# An antibody Fv against a polymerase beta domain protein

The target is a DNA polymerase beta domain protein region from Burkholderiales. The site centers on a helical stretch from Gln62 to Thr76, with neighboring loop and strand residues and a helical patch around Arg21.

Target: MGMLDTEVSTAIQAFLVKARRVMPIERAFVYGSRARGDARPDSDVDVAVILPGTRGDLIETQRTLSNTAFDVLLETGQLVSPTPIWEEDWEHPEHYTNPRFIKNVRRDGIPV

Starting Fv: VH: EVKLQESGPSLVKPSQTLSLTCSVTGDSITYVTVSWIRQFPGNRLEYMGFVGDPSHEIYNPSLKSRISITRDTSKNQYYLDLNSVTTEDTAVYYCANPHYDYWGQGTTVTVSS VL: DIELTQSPATLSVTPGNSVSISCRASQSILELIGAHMLFWYQQKSHESPRLLIKYATELESGIPSRFSGSGSGTDFTLSINSVETEDLAVYFCQQYSVKYFTFGGGTKLEIK

Computed backbone of the complex, before any changes:
Amino acid sequence: MGMLDTEVSTAIQAFLVKARRVMPIERAFVYGSRARGDARPDSDVDVAVILPGTRGDLIETQRTLSNTAFDVLLETGQLVSPTPIWEEDWEHPEHYTNPRFIKNVRRDGIPV
Amino acid sequence: EVKLQESGPSLVKPSQTLSLTCSVTGDSITYVTVSWIRQFPGNRLEYMGFVGDPSHEIYNPSLKSRISITRDTSKNQYYLDLNSVTTEDTAVYYCANPHYDYWGQGTTVTVSS
Amino acid sequence: DIELTQSPATLSVTPGNSVSISCRASQSILELIGAHMLFWYQQKSHESPRLLIKYATELESGIPSRFSGSGSGTDFTLSINSVETEDLAVYFCQQYSVKYFTFGGGTKLEIK
């Protein structure tokens, strides 16, 4: 992306390609220090991934995302830190455990 | 089903280069990460390295001066070259993705004159 | 780099008794989405290693429930409740970090 350097953009795309093979990802956003432009060189790449429908199995989803992030770390040297958000929570943040998080991602996230 | 298989020589002379191939079936190595791991006599396991994006390599620091790992996505293979071997490089060599429980059967390499 | 120290190096046990194997890390183990990147493997004679425990605590599919993992930070334990003769093997812990991976030295379980 325009704010993201090439290595970071490559890692994000590698992550999304691999994750999309095993789950339906509708949209994704870079957030956190990389989105604000104040990341250190060793900062994680924070990515919110929007999954369709209502909240699914969080444990299984987190396990799959962790395996995928680790494969991307091996491939690219970048640590992608994924956060799953189901569409229901994305559209209705008041029911999420941390509504402000979703609001901040909607406001400041860089679409990828 | 992803399967990994090592191939290469079983005997290498000191100072030569050890060259091994890992053949992968069941999925593309663009989606399946594969590392080289070796096991010494006495059971100790040692991570050797991995290569992915052409500009990105992860090598065990103790091997970094002697090791080269490459891959060919059209053949779906990984390759290991270990230069200037000594008898201390005698081991069983695996290609693996351990956290998905993908392991080759291992290939025994003896370094001896 | 993170060193993993396993203890004991060798265990000898009568079938039906329980054992615990310790894995101690020189630094805190990487956590990704609340999961410790620490894994346990079993290796029987003349076989490749086999995954037992993922993320320090999660039993791999197909592994008997007498195996369990626990721990956090730097101290991790593999437990085998009511050891069976088929459990004769060497057991390894392994960690993934941002820079590279390491294995513990192994624990040989012998059956009396």
């Amino acid at each position: 992306m325009g704010m993201l350097d090439t290595e970071v953009s490559t890692a994000i795309q590698a992550f999304l390609v691999k994750a999309r093979r095993v789950m339906p990802i509708e949209r994704a956003f870079v957030y956190g220090s990389r989105a604000r432009g104040d990341a250190r060189p060793d900062s994680d790449v924070d990515v919110a991934v929007i999954l369709p429908g209502t909240r699914g199995d969080l444990i299984e989803t987190q396990r799959t995302l962790s395996n995928t992030a680790f494969d991307v770390l091996l491939e690219t040297g970048q640590l992608v830190s994924p956060t799953p958000i189901w569409e229901e929570d994305w559209e209705h943040p008041e029911h999420y455990t941390n509504p402000r998080f979703i609001k901040n991602v909607r406001r400041d996230g860089i679409p990828v | 089903e992803v399967k990994l298989q090592e191939s290469g020589p079983s005997l290498v002379k000191p100072s030569q280069t050890l060259s091994l191939t890992c053949s992968v079936t069941g999925d593309s190595i663009t989606y399946v990460t594969v590392s080289w791991i070796r096991q010494f006599p006495g059971n100790r396991l040692e991570y050797m390295g991995f290569v992915g994006d052409p500009s990105h390599e992860i090598y065990n620091p103790s091997l970094k001066s002697r090791i080269s790992i490459t891959r060919d996505t059209s053949k779906n293979q990984y390759y290991l070259d270990l230069n200037s071997v000594t008898t201390e490089d005698t081991a069983v060599y695996y290609c693996a993705n351990p956290h998905y429980d993908y392991w080759g059967q291992g290939t025994t390499v003896t370094v001896s004159s | 780099d993170i060193e993993l120290t396993q203890s004991p190096a060798t265990l000898s046990v009568t079938p039906g008794n329980s054992v615990s194997i310790s894995c101690r890390a020189s630094q805190s183990i990487l956590e990704l989405i609340g999961a410790h990147m620490l894994f346990w493997y079993q290796q029987k004679s003349h076989e490749s290693p086999r995954l037992l425990i993922k993320y320090a605590t999660e039993l791999e599919s197909g592994i008997p429930s007498r195996f369990s993992g626990s721990g956090s930070g730097t101290d991790f334990t593999l437990s085998i409740n009511s050891v069976e003769t088929e459990d004769l093997a060497v057991y390894f812990c392994q960690q993934y970090s941002v820079k590279y991976f390491t294995f513990g030295g192994g624990t040989k379980l012998e059956i009396k």

All structures and binding changes here are computational predictions, not observations. Numbering is sequential along each chain. Binder residues are marked VH or VL, and unmarked residues are the target's. Each design is built on, and compared with, the best so far, called the template.

## Around Phe70 and Leu74

Problem: VH Ile58 packs against Leu74, while VH His99 touches Phe70 and hydrogen-bonds to Asp71. What happens to predicted binding on mutating VH isoleucine 58 to leucine and histidine 99 to valine?

Solution: Predicted binding decreases, and the template stays. No reliable pose emerges. Valine cannot hydrogen-bond to Asp71 through its side chain, which may contribute.

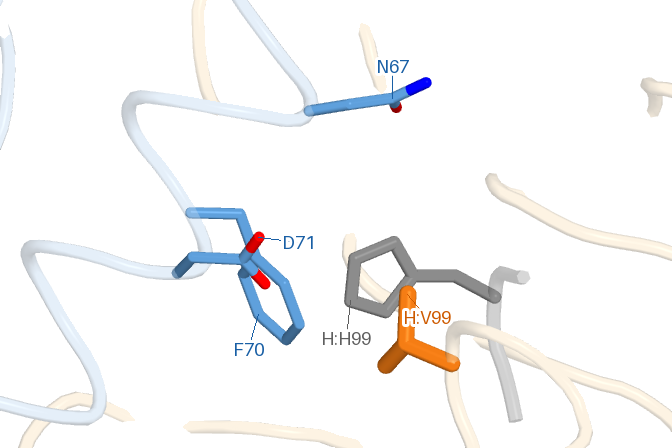
VH histidine 99 to valine near Asn67, Phe70 and Asp71, with the old side chain gray, the new one orange and target residues blue. The close-ups each come from a single predicted structure, whose polar contacts are dashed; the discussion ignores those that don't recur across predictions.

Problem: VL Met37 rests against Phe70. What does VL methionine 37 to valine do to modelled binding?

Solution: It strengthens modelled binding, giving a new template. Valine keeps the contact, VL Leu32 joins it on Phe70, and VL Tyr96 reaches Leu73, although VH Asp53 loses a backbone hydrogen bond to Glu75. The shorter side chain may let its neighbors settle closer.

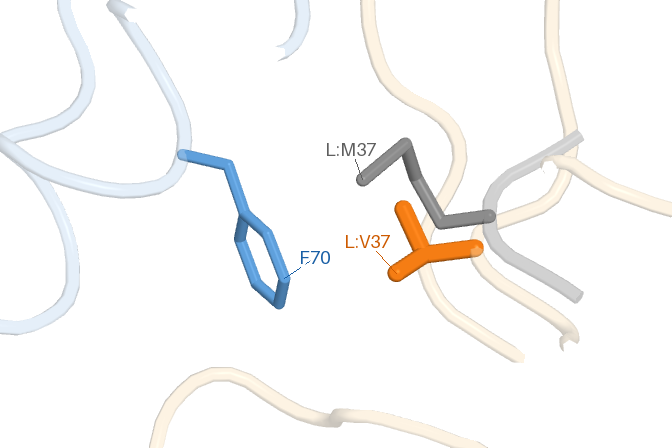
VL methionine 37 to valine beside Phe70.

Problem: VH His56 lies against Glu75, Thr76 and Gly77, and VL Tyr96 against Phe70, Leu73 and Leu74. Is predicted binding impaired by VH histidine 56 to tyrosine with VL tyrosine 96 to methionine?

Solution: Yes, predicted binding is severely impaired, so the template stands. The complex has no dependable pose. Flexible methionine may cover this hydrophobic patch less well than a ring.

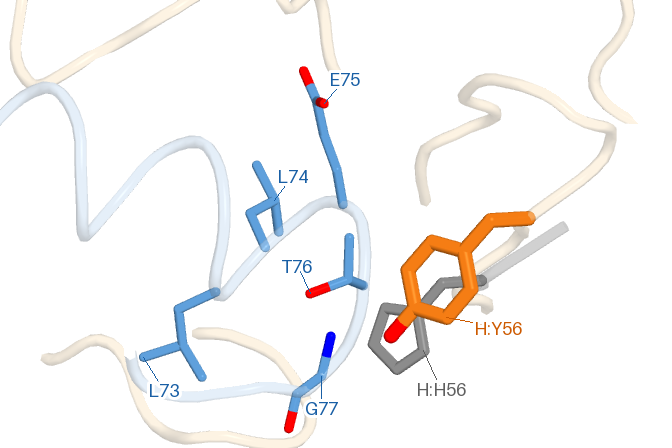
VH histidine 56 to tyrosine near target residues Leu73 to Gly77.

Problem: VL Ile33 touches Ser66 and Pro82. Is a design pairing VL isoleucine 33 to leucine with the same VH histidine 56 to tyrosine predicted to bind more strongly?

Solution: Yes, it is predicted to bind more strongly and becomes the template. VH Tyr56 packs against Glu75 and Thr76, VL Leu33 meets Gln62 and Pro82, and VH Asn97 gains a hydrogen bond to Asp71. Since VH Tyr56 is tolerated here, the previous setback probably came from replacing VL Tyr96.

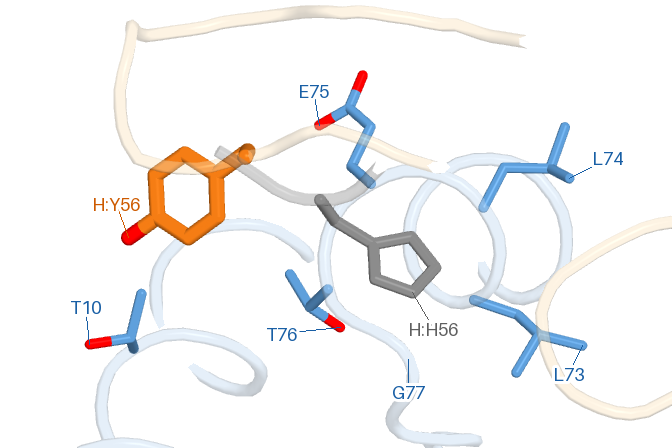
VH histidine 56 to tyrosine with Thr10 and target residues Leu73 to Gly77.

## The flanks at Arg21, Arg63 and Asn67

Problem: VH Tyr31 contacts Val17 and Arg21 and has a backbone hydrogen bond with Lys18; VL Ala35 only grazes Arg63. Is the target expected to be bound less tightly after VH tyrosine 31 to phenylalanine and VL alanine 35 to leucine?

Solution: Yes, far less tightly in the model, and both are dropped. VH Phe31 keeps the packing without the Lys18 bond, VL Leu35 presses against Arg63, and VH hydrogen bonds to Asn67 and Asp71 disappear. The bulkier leucine may shift the fit.

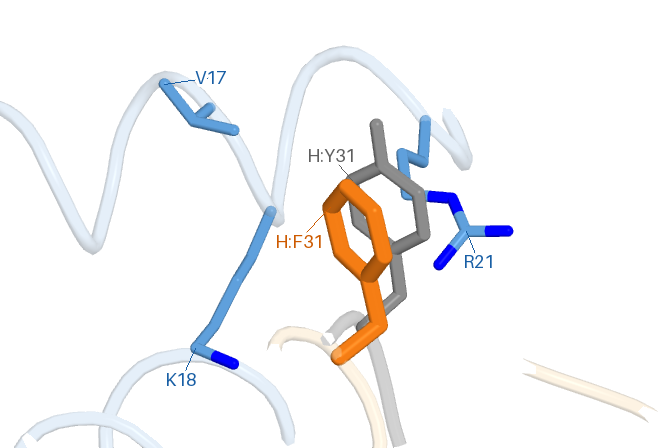
VH tyrosine 31 to phenylalanine beside Val17, Lys18 and Arg21.

Problem: VH Tyr100 touches Asn67 and hydrogen-bonds to Asp71. VL Tyr55 covers Arg63, Ser66 and Phe70 and hydrogen-bonds to Asn67. With VH tyrosine 100 to leucine and VL tyrosine 55 to asparagine, how would the binder fare?

Solution: Much worse than the template, by prediction, so neither is kept. The model cannot place the binder with confidence. Losing polar contacts and the broad VL ring together may be too costly.

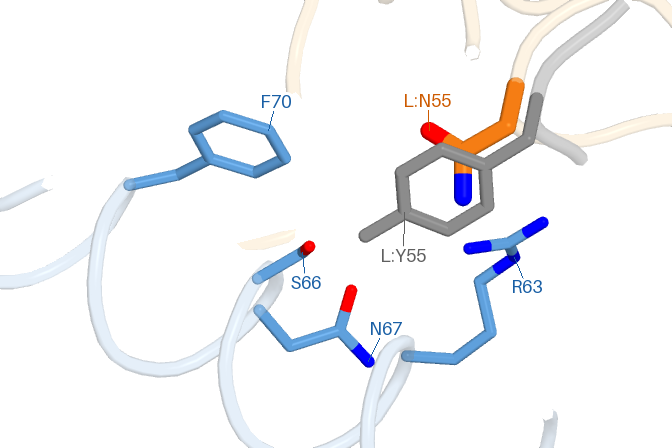
VL tyrosine 55 to asparagine, overlaid on the template's pose, with Arg63, Ser66, Asn67 and Phe70.

## Along the helix from Ser66 to Glu75

Problem: VH Phe50 touches Glu75, and VL Leu32 touches Ser66, Phe70 and Ser81. What happens to computed binding with VH phenylalanine 50 to arginine and VL leucine 32 to isoleucine?

Solution: Computed binding increases, and both enter the template. VH Arg50 packs against Leu74 and hydrogen-bonds to its backbone, plausibly suiting the free carbonyls at a helix end. VL Ile32 contacts Ser66, Phe70 and Leu79, with a backbone hydrogen bond to Ser66. VH Asp53 regains backbone bonding with Glu75. Either mutation could be responsible.

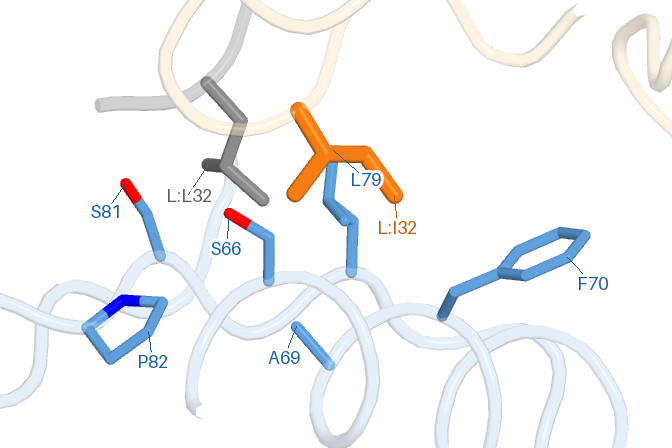
VL leucine 32 to isoleucine among Ser66, Phe70, Leu79 and nearby target residues.

Problem: VH Thr33 touches Leu74 and hydrogen-bonds to Glu75, while VL Phe101 packs against Phe70 and Leu74. What do VH threonine 33 to tyrosine and VL phenylalanine 101 to isoleucine do to predicted binding?

Solution: They greatly weaken predicted binding and are discarded. VL Ile101 makes no lasting contact. VH Tyr33 lies against Glu75, which loses its bonds to VH Asp53 and VH Arg71, suggesting that the ring crowds this polar network.

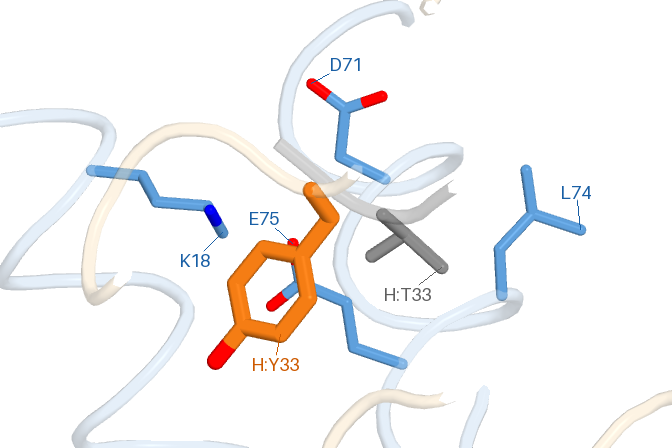
VH threonine 33 to tyrosine near Lys18, Asp71, Leu74 and Glu75.

Problem: VH Arg50 holds Leu74, and VL Ile32 sits among Ser66, Phe70 and Leu79. Is modelled binding impaired by VH arginine 50 to lysine with VL isoleucine 32 to glutamate?

Solution: Yes, modelled binding is heavily impaired, leaving the template unchanged. No convincing pose is found. Glutamate probably suits these largely hydrophobic surroundings poorly, and lysine may not reproduce arginine's bonding geometry.

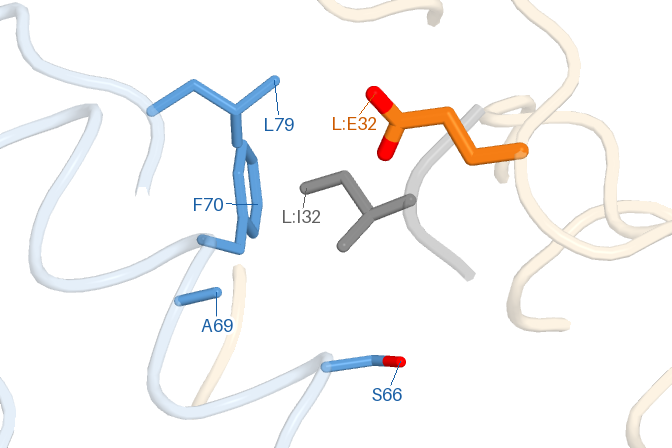
VL isoleucine 32 to glutamate, overlaid on the template's pose, with Ser66, Ala69, Phe70 and Leu79.

Problem: VH Tyr31 touches Val17 and Arg21, VH Thr33 hydrogen-bonds to Glu75, and VH Arg50 to Leu74. Is a design with VH tyrosine 31 to phenylalanine, threonine 33 to leucine and arginine 50 to phenylalanine predicted to bind more strongly?

Solution: No, it is predicted to bind far more weakly and is set aside. VH Phe31 has no stable contact, the other two merely pack against Leu74, and Glu75 loses its salt bridge to VH Arg71. Packing apparently cannot replace these polar bonds.

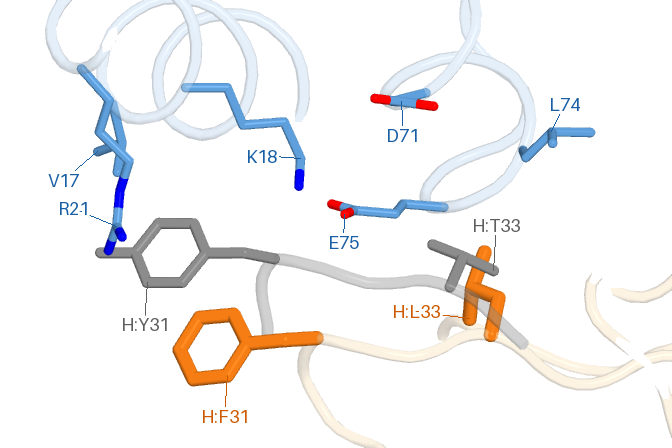
VH tyrosine 31 to phenylalanine and threonine 33 to leucine, with Val17, Arg21, Leu74, Glu75 and neighbors.

## Polar contacts across the site

Problem: VH Asp27 forms a salt bridge with Arg21, VH Tyr100 hydrogen-bonds to Asn67 and Asp71, and VL Ile32 has a backbone bond with Ser66. Is the target expected to be bound less tightly after VH aspartate 27 to tyrosine, VH tyrosine 100 to phenylalanine and VL isoleucine 32 to proline?

Solution: Yes, much less tightly in the model, and the template remains. The pose is uncertain. The mutations remove a charge, a hydroxyl and a backbone NH, any of which could matter.

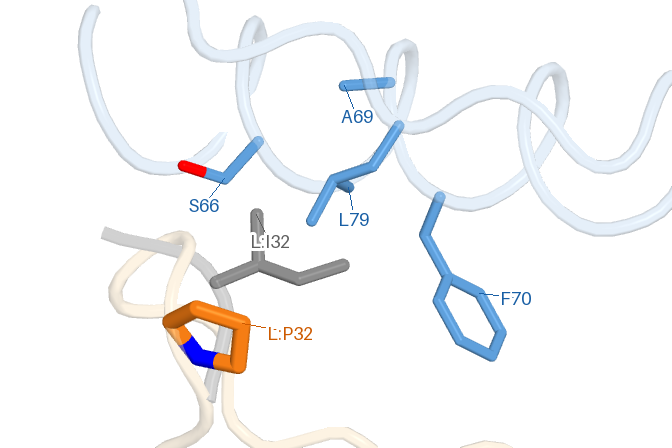
VL isoleucine 32 to proline beside Ser66, Ala69, Phe70 and Leu79.

Problem: VH Tyr31 lies against Val17 and Arg21, VH Tyr100 bonds to Asn67 and Asp71, and VL Glu58 forms a salt bridge with Arg63. With VH tyrosine 31 to phenylalanine, VH tyrosine 100 to asparagine and VL glutamate 58 to glutamine, how would the binder fare?

Solution: Better, by prediction, and all three join the template. VH Phe31 adds packing against Lys18, VH Asn100 keeps both hydrogen-bond partners, and VL Gln58 still touches Arg63 without the salt bridge. The contacts do not clearly explain the gain, but VH 100 seems to need polarity more than a ring.

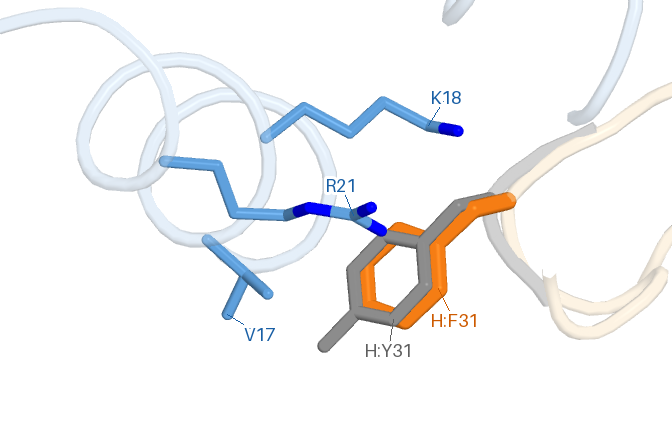
VH tyrosine 31 to phenylalanine with Val17, Lys18 and Arg21.

Problem: VH Asp27 pairs with Arg21, and VH Arg50 bonds to the Leu74 backbone. What happens to predicted binding with VH aspartate 27 to tyrosine and arginine 50 to phenylalanine?

Solution: Predicted binding falls sharply, so the template holds. VH Tyr27 finds no consistent partner, VH Phe50 only packs against Leu74, and VH Phe31 slips off Val17. Losing both polar anchors probably loosens the VH side.

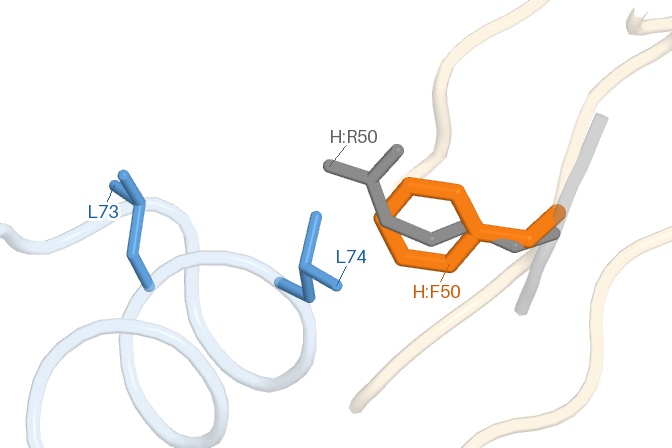
VH arginine 50 to phenylalanine beside Leu73 and Leu74.

Problem: VH Asn100 hydrogen-bonds to Asn67 and Asp71, and VL Tyr55 touches and hydrogen-bonds to Asn67. What do VH asparagine 100 to phenylalanine and VL tyrosine 55 to glycine do to computed binding?

Solution: They markedly weaken computed binding and are not kept. Neither new residue maintains a contact, probably leaving Asn67 short of partners.

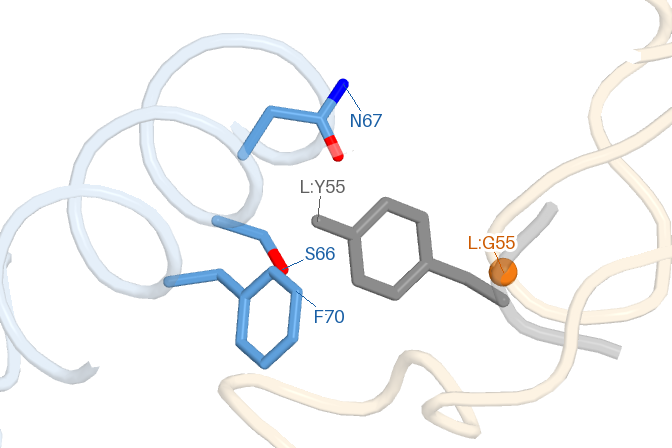
VL tyrosine 55 to glycine near Ser66, Asn67 and Phe70.

Problem: VH Phe31 packs against Val17, Lys18 and Arg21, and VH Arg50 holds Leu74. Is predicted binding impaired by VH phenylalanine 31 to tyrosine with arginine 50 to aspartate?

Solution: Yes, predicted binding is greatly impaired, and the template stays. The binder adopts another pose, with VH Asp50 pairing with Arg63 and VH Tyr31 lacking stable contact. Earlier templates tolerate VH Tyr31, so the charge reversal is the likelier cause.

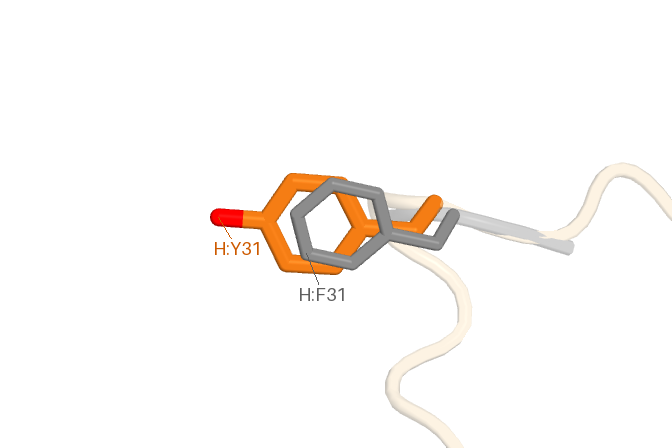
VH phenylalanine 31 to tyrosine, with the template overlaid on the variant's pose and no target residue close enough to draw.

## The whole interface

The best design is the template that gains VH Phe31, VH Asn100 and VL Gln58, and it also carries VH Arg50, VH Tyr56, VL Ile32, VL Leu33 and VL Val37. Its interface is confidently modelled, and its predicted binding is far better than the starting design's.

Final Fv: VH: EVKLQESGPSLVKPSQTLSLTCSVTGDSITFVTVSWIRQFPGNRLEYMGRVGDPSYEIYNPSLKSRISITRDTSKNQYYLDLNSVTTEDTAVYYCANPHNDYWGQGTTVTVSS VL: DIELTQSPATLSVTPGNSVSISCRASQSILEILGAHVLFWYQQKSHESPRLLIKYATQLESGIPSRFSGSGSGTDFTLSINSVETEDLAVYFCQQYSVKYFTFGGGTKLEIK

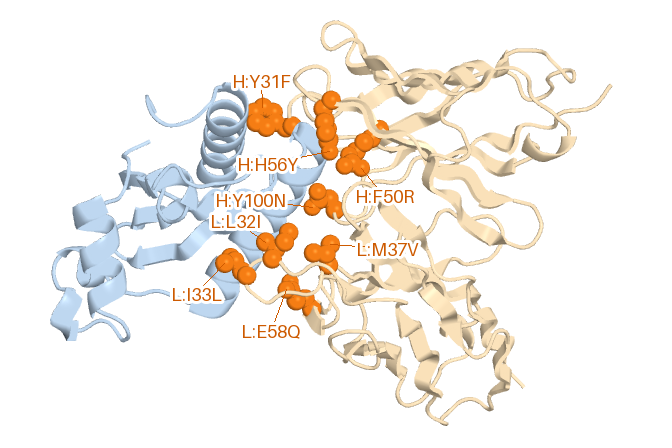
The final complex, with the target pale blue, the binder pale orange and side chains that differ from the start as orange spheres.

The predictions favor hydrophobic cover for Phe70 and Leu74: rings at VL 96 and 101, with branched aliphatic residues at VL 32 and 37. Around that patch they favor polar partners: VL Tyr55, VH His99 and VH Asn100 for Asn67 and Asp71, VH Arg50 for the Leu74 backbone, and VH Thr33, Asp53 and Arg71 for Glu75. At the Arg21 edge, they favor aspartate at VH 27 and a ring at VH 31.

Although most mutations are tested in combination, the predictions argue against bulk at VH 33 or VL 35, acids at VH 50 or VL 32, nonpolar side chains at VH 99 or 100, and removing the rings at VL 55, 96 or 101.